A binding site made mostly of helices and rich in leucine, methionine and valine poses a particular chemical problem: a binder must cover its nonpolar surface while also accommodating the serine, threonine, arginine and aspartate side chains set among it. Here the site belongs to a bacterial anti-sigma factor antagonist, and the binder is a nanobody (VHH). Every structure described, and every gain, loss or lack of effect, is estimated by computation rather than measured.

Target sequence: MNIQVTPLDQDGNIIGLTFEGRLDAASREMAKAELHRQLATPATTLVIDMSGIPFVDSSGLSALVSGLRVAREQGKDIVLVHPNKQAQMIFDLTMMDRVFSIYPSMEVALEHLHAS

Starting nanobody: QVQLVESGGGLVQAGGSLRLSCAASGYTGDLEVSGWYRQAPGKERELVAGINALFDRIYYADSVKGRFTISRDNAKNTVYLQMNSLKPEDTAVYYCAAVPDVSLLKRYWGQGTQVTVSS

Co-folded model of the target and the binder:
Amino acid sequence: MNIQVTPLDQDGNIIGLTFEGRLDAASREMAKAELHRQLATPATTLVIDMSGIPFVDSSGLSALVSGLRVAREQGKDIVLVHPNKQAQMIFDLTMMDRVFSIYPSMEVALEHLHAS
Amino acid sequence: QVQLVESGGGLVQAGGSLRLSCAASGYTGDLEVSGWYRQAPGKERELVAGINALFDRIYYADSVKGRFTISRDNAKNTVYLQMNSLKPEDTAVYYCAAVPDVSLLKRYWGQGTQVTVSS
């Protein structure tokens, strides 16, 4: 699991996190730690680009859930971009697709975030 | 081992109300995710209303917003759907669904209860 951090606006309020590799038991703690680190910055919204994630299991989902809980406690948010079909099935099964804002692309996600 | 049993369906005139109940058994604890789906003849099953208890989020399909209310009673381990201002388009089999623990990645279904709304 590799995670690239990219500012998505000039003020540092929107931070992009590009995930590469499996989101599972082996990567759960690394993913959780990175989400928590970014939520400790002034950023108000984290955008997770999932296009490089081939597989998500229950351990990987728990990292995303933990991150979102911490975000919401601080009045912040985490949004998801471009999950594959397997990840979408996990979100549908758990109704997490109704809790996370999920977008098909970074462009669509940024459009929604700027329109708010 | 988890069992969901729906009740409260029936025949009702347009503009009427029904209250559906879904009793969960075979699980000790609160349901983390629960909801109601419906399926009309020849159509795909659709999510009507849901509760994600982990995030205190309630979802309604646009077609039922303002008319339907989902709720739960943890002491009875029961999920309710209050359906007001019913329309003929609401005619379907209504299914209770639950994910007791999201970490198990398993959704359970009830047998369904028929709701028929006459004009």

Residues are numbered sequentially along each chain, not by an antibody scheme. Each edit is made on the current lead, the best design so far, and compared with it.

## Step 1: G50Y

G50Y, in CDR2, leaves predicted binding about the same. Gly50 only grazes target Met95, whereas tyrosine packs against Met95 and Arg98 and hydrogen-bonds to the target backbone at Arg98 and Val99. Contacts elsewhere are reshuffled: binder Tyr37 reaches Met95, for example, but binder Val33 leaves Thr94 and Leu105 leaves Leu93. Gains and losses may cancel, and the starting design remains the current lead.

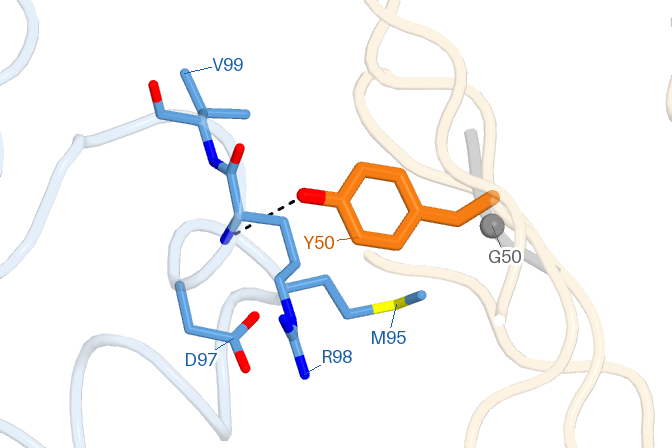
G50Y beside target Met95, Asp97, Arg98 and Val99, with the old side chain gray, the new one orange and target residues blue. Throughout, dashed lines are the polar contacts of just the one model drawn; a bond that most other predictions lack is treated as absent in the text.

## Step 2: R107Y

With R107Y, in CDR3, the nanobody is a poorer predicted binder. Arg107 forms a salt bridge with target Asp92 and lies against Leu93. The tyrosine variant cannot be placed reliably on the target, so its contacts offer no explanation. Arginine stays.

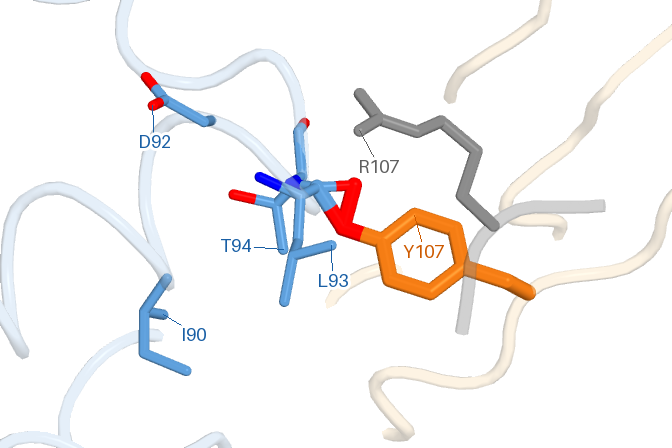
R107Y with target Ile90, Asp92, Leu93 and Thr94.

## Step 3: I51S

I51S is predicted to be harmless, though no help. Both isoleucine and serine make only marginal contact with target Met95, which suggests that this CDR2 side chain contributes little directly. Binder Leu105 slips off target Leu93 without evident cost, and the edit is not kept.

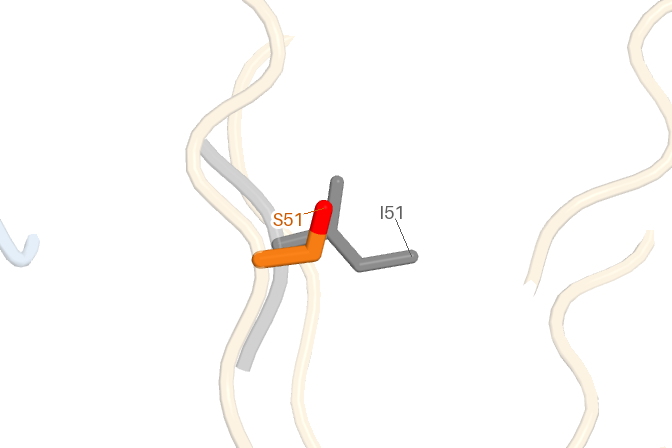
Close-up of I51S, with no target residue near enough to be drawn.

## Step 4: K106P

The CDR3 edit K106P performs about as well as the current lead in silico. Lys106 just brushes target Leu93, and proline makes no consistent contact. Although neighbouring binder Leu105 loses its packing on target Ile90 and Leu93, the loop appears to tolerate the more rigid residue. The current lead is unchanged.

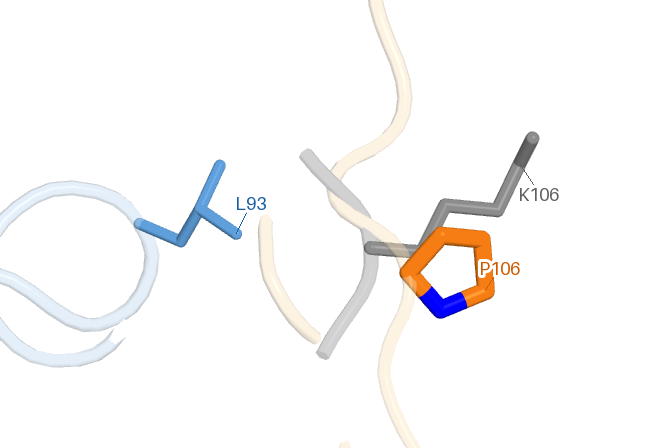
K106P near target Leu93.

## Step 5: R107H

R107H is predicted to strengthen binding. Histidine keeps the packing on target Leu93 but gives up the salt bridge with Asp92, so that ion pair is evidently dispensable. Elsewhere, binder Phe55 reaches target Ser62, binder Val99 reaches Leu93, and binder Arg57 meets Met96 while moving clear of the like charge of target Arg72. Binder Val33 loses target Thr94.

The benefit may come from this resettling of the interface. Since tyrosine fares worse here, a ring alone is not enough, and histidine's smaller size may matter. R107H becomes the current lead.

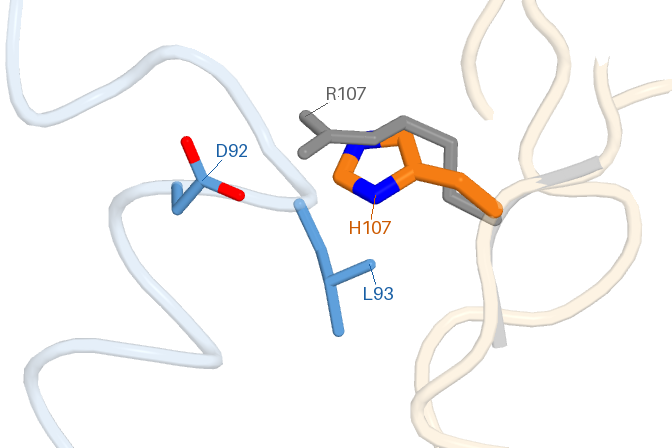
R107H with target Asp92 and Leu93, the old binder overlaid on the new pose.

## Step 6: R57L

Adding R57L, in CDR2, gives a far better predicted binder. Arg57 packs against target Met96 and Val99, and leucine retains only Met96. Around it, binder Asn52 gains Met96 and the backbone of binder Phe55 forms a hydrogen bond with target Arg69, while binder Leu105 loses Ile90.

Leucine plausibly fits against the methionine without bringing a positive charge to an arginine-bearing surface, letting the loop settle. The current lead now carries R107H+R57L.

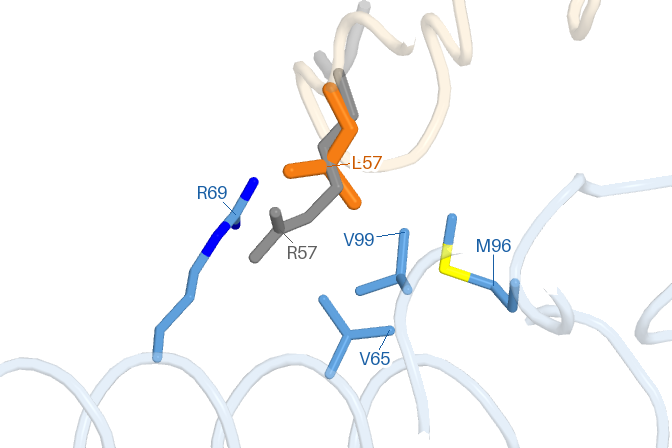
R57L among target Val65, Arg69, Met96 and Val99.

## Step 7: N52S

N52S underperforms in silico. Asn52, in CDR2, hydrogen-bonds to the backbone of target Thr94 and packs on Met96; serine does neither and scarcely reaches Thr94 and Met95. Its hydroxyl probably sits too far back to replace the amide. A new contact between binder Phe55 and target Thr94 does not compensate, and asparagine is retained.

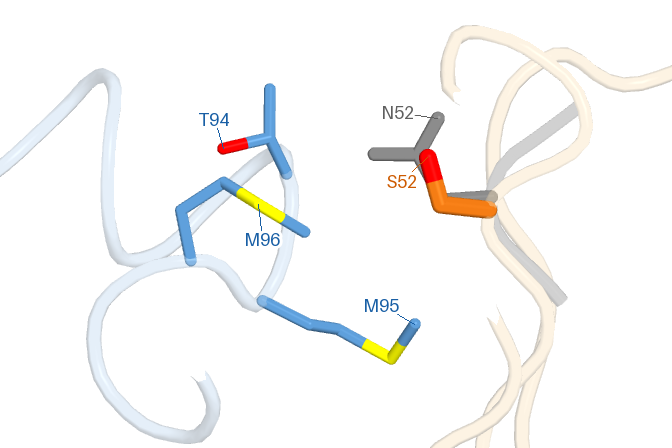
N52S with target Thr94, Met95 and Met96.

## Step 8: V102N

V102N is predicted to be very harmful. Val102, in CDR3, rests on target Thr94, whereas the asparagine instead makes a hydrogen bond through its backbone to target Ser58. Binder Leu104 picks up Ser58, Ile90 and Thr94, but binder Leu105 loses Met89 and Leu93, and Asn52 loses Met96. The polar side chain seems to rearrange the loop at the expense of more useful nonpolar packing. The edit is dropped.

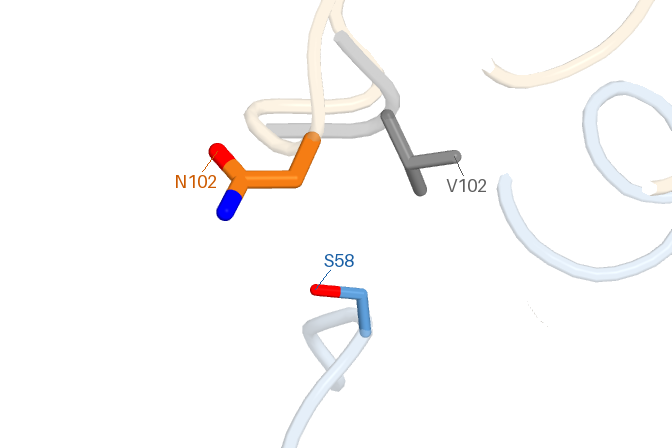
V102N with target Ser58, the old binder overlaid on the new pose.

## Step 9: N52G

Predicted binding weakens sharply with N52G. Without a side chain, the position loses both the hydrogen bond to the target Thr94 backbone and the packing on Met96. Binder Val33 and Phe55 gain Thr94, and Val102 gains Ile90, yet the result is worse than with serine. Complete loss of contact, perhaps with added loop flexibility, may explain the difference. Asn52 stays.

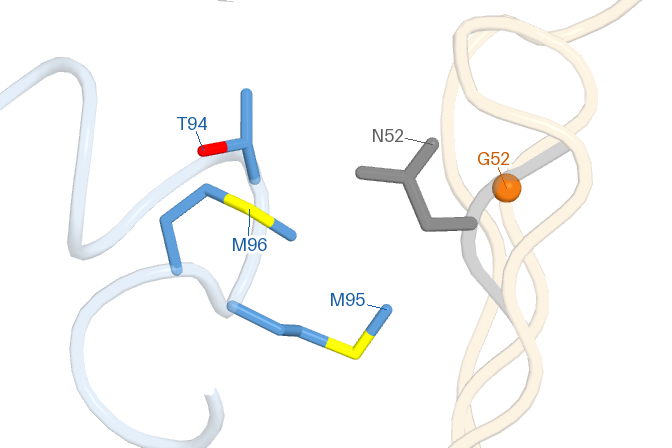
N52G with target Thr94, Met95 and Met96.

## Step 10: F55S

The F55S variant underperforms by a wide margin in silico. Phe55, in CDR2, spans target Leu61, Ser62, Val65 and Met96, with its backbone hydrogen-bonded to Arg69. Serine keeps only Val65, and binder Val33 also loses target Met95. New contacts from binder Leu54 and Leu57 apparently cannot replace a ring covering so much nonpolar surface, and the current lead stands.

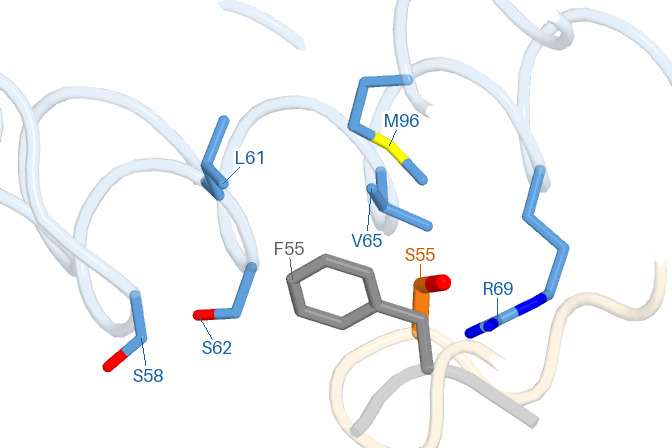
F55S with target Ser58, Leu61, Ser62, Val65, Arg69 and Met96.

## Step 11: L105P

L105P, in CDR3, yields a poorer predicted binder. Leucine and proline both pack on target Met89 and Leu93, so the contacts do not account for the decline. Proline might cover them less fully or strain the loop. Leucine is kept.

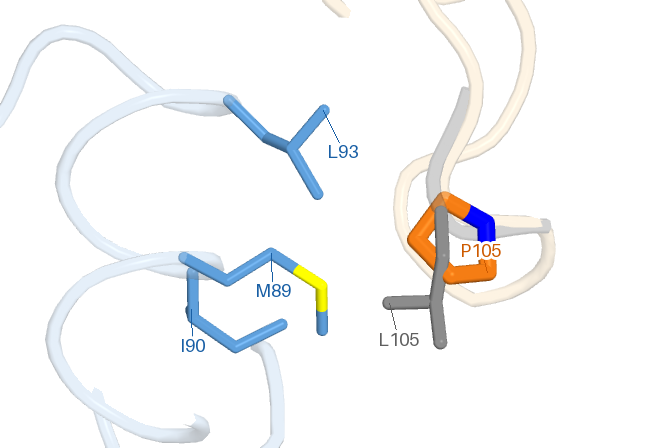
L105P with target Met89, Ile90 and Leu93.

## Step 12: L57V

L57V is predicted to weaken binding greatly. The pose shifts, and valine lies against target Arg98 and Val99 instead of Met96. Binder Asn52 also leaves Met96, and framework Leu47 leaves target Met95 and Arg98, despite new contacts such as binder Phe55 on target Leu68.

Together with the arginine result, this suggests that the position needs reach as well as nonpolar character. Valine, shorter and branched next to the backbone, may be unable to hold Met96. Leu57 remains.

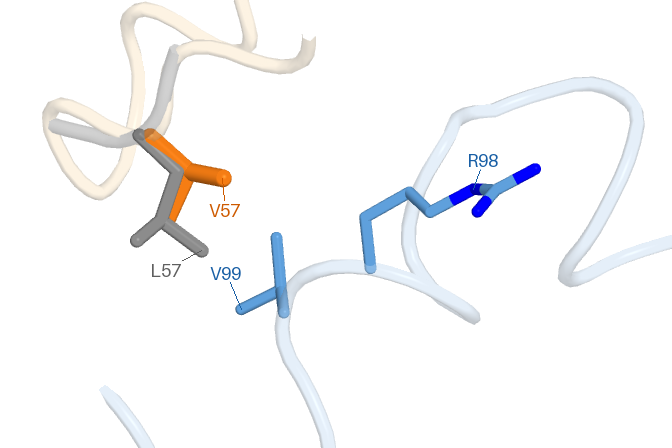
L57V with target Arg98 and Val99, the old binder overlaid on the new pose.

## Step 13: Y59Q

The CDR2 edit Y59Q is predicted to be harmful. Tyr59 packs against target Arg98, while glutamine only skims target Arg98 and Val99, and binder Asn52 loses Met96. An aromatic ring offers arginine a broad, flat surface that a flexible amide probably cannot match. The edit is discarded.

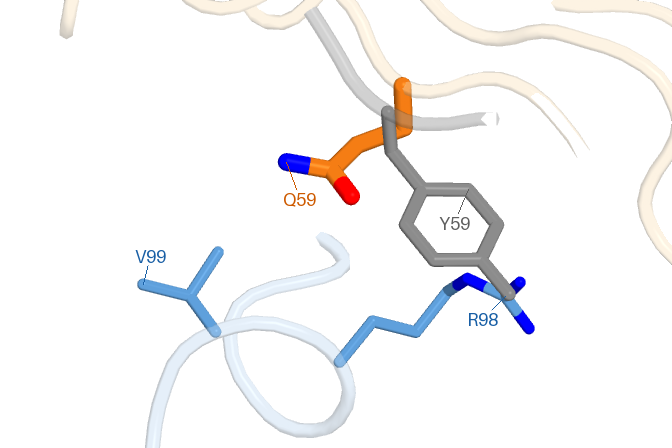
Y59Q with target Arg98 and Val99.

## Step 14: Y59D

Y59D makes a much poorer predicted binder. Like tyrosine, aspartate packs on target Arg98, and it even adds a salt bridge. That ion pair may not repay the cost of taking a carboxylate out of water. Both replacements at this position point to the ring mattering more than polar complementarity, and Tyr59 stays.

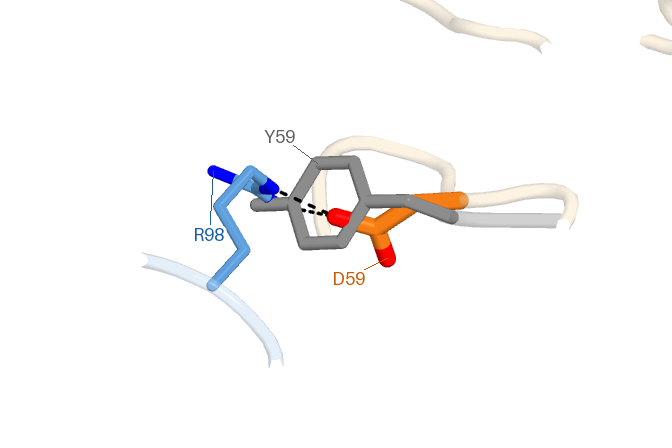
Y59D with target Arg98.

## Step 15: V99T

V99T, in the binder's CDR3, underperforms the current lead in silico. Valine and threonine both lie against target Leu93, and binder Val33 gains Thr94, so the contacts reveal no cause. Exchanging a methyl for a hydroxyl beside a leucine is a plausible penalty. Valine is retained.

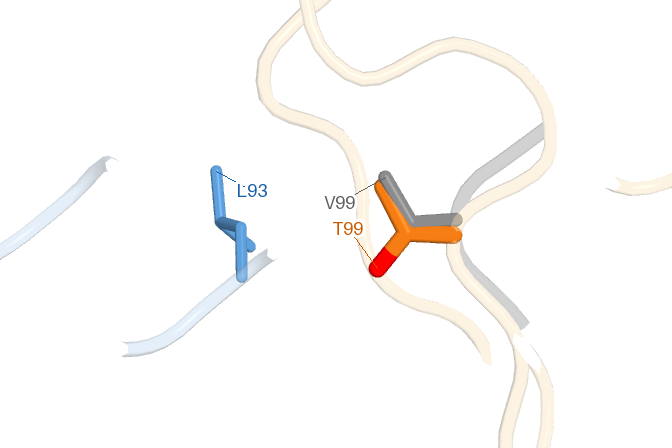
V99T with target Leu93.

## Step 16: F55Y

F55Y outperforms the current lead in silico. Tyrosine preserves the ring's packing on target Leu61, Ser62, Val65 and Met96, as well as the hydrogen bond from its own backbone to Arg69. Its hydroxyl adds a hydrogen bond to the backbone of target Ser58, the likely source of the gain. Unlike serine, tyrosine supplies a polar group without giving up nonpolar coverage. The current lead becomes R107H+R57L+F55Y.

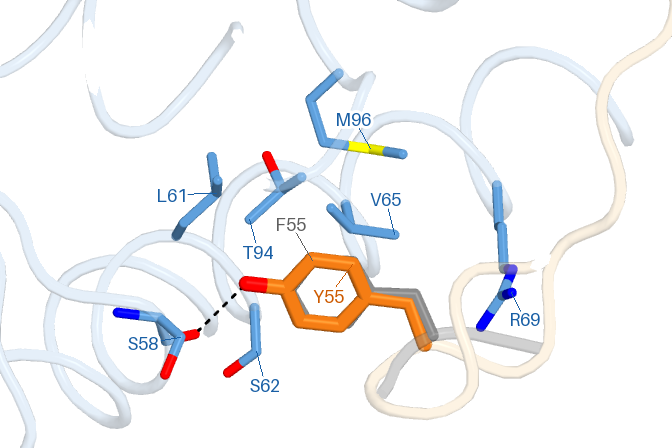
F55Y with target Ser58, Leu61, Ser62, Val65, Arg69, Thr94 and Met96.

## Step 17: N52H

With N52H, predicted binding is far weaker. Histidine packs on target Thr94 but lacks asparagine's hydrogen bond to that residue's backbone, and binder Tyr55 loses Met96. Gains elsewhere, including a hydrogen bond from binder Glu32 to target Ser58, do not make up for this. Serine, glycine and histidine all lose the bond to Thr94, suggesting that it depends on asparagine's length and geometry. The edit is not kept.

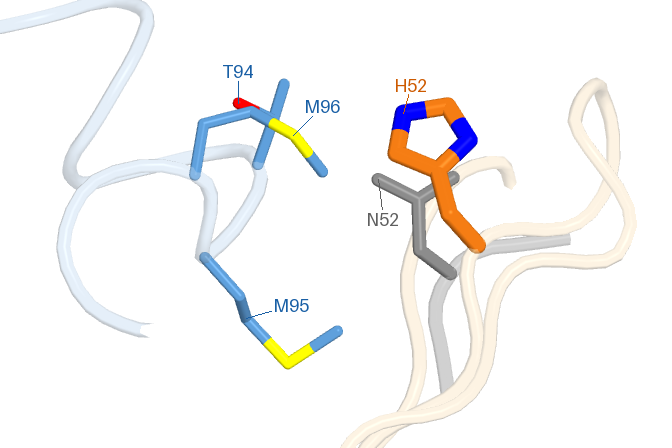
N52H with target Thr94, Met95 and Met96.

## The resulting design

The best design overall is F55Y+R57L+R107H. It is a far better predicted binder than the starting nanobody, and its interface is modelled with confidence.

Final sequence: QVQLVESGGGLVQAGGSLRLSCAASGYTGDLEVSGWYRQAPGKERELVAGINALYDLIYYADSVKGRFTISRDNAKNTVYLQMNSLKPEDTAVYYCAAVPDVSLLKHYWGQGTQVTVSS

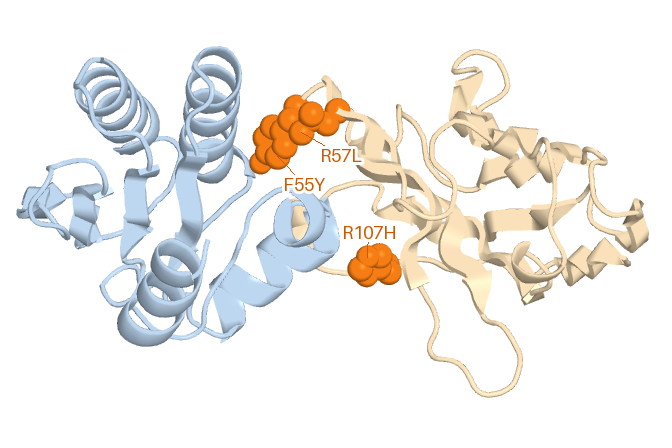
The whole final complex, with the target pale blue, the binder pale orange and the side chains that differ from the start as orange spheres.

## What this target wants

In CDR2, the predictions favor an aromatic ring at binder position 55 across target Leu61, Ser62, Val65 and Met96, preferably tyrosine, which also bonds to the Ser58 backbone. They favor leucine at 57 against target Met96 and Arg69, asparagine at 52 for the Thr94 backbone, and tyrosine at 59 against Arg98. Binder Val33 and Leu47 cover target Met95, though neither is tested by an edit.

In CDR3, they favor nonpolar residues around target Met89, Leu93 and Thr94, namely binder Val99, Val102 and Leu105, with histidine at 107 against Asp92 and Leu93. The edits tried at binder positions 50, 51 and 106 make little difference.

The predictions disfavor replacing Asn52, shrinking the side chains at 55, 57 or 59, polar residues at 99 or 102, proline at 105, arginine at 57 and tyrosine at 107. Salt bridges are not worth pursuing for their own sake here: the modelled preference is for well-fitted nonpolar and aromatic packing, supported by hydrogen bonds to the target backbone.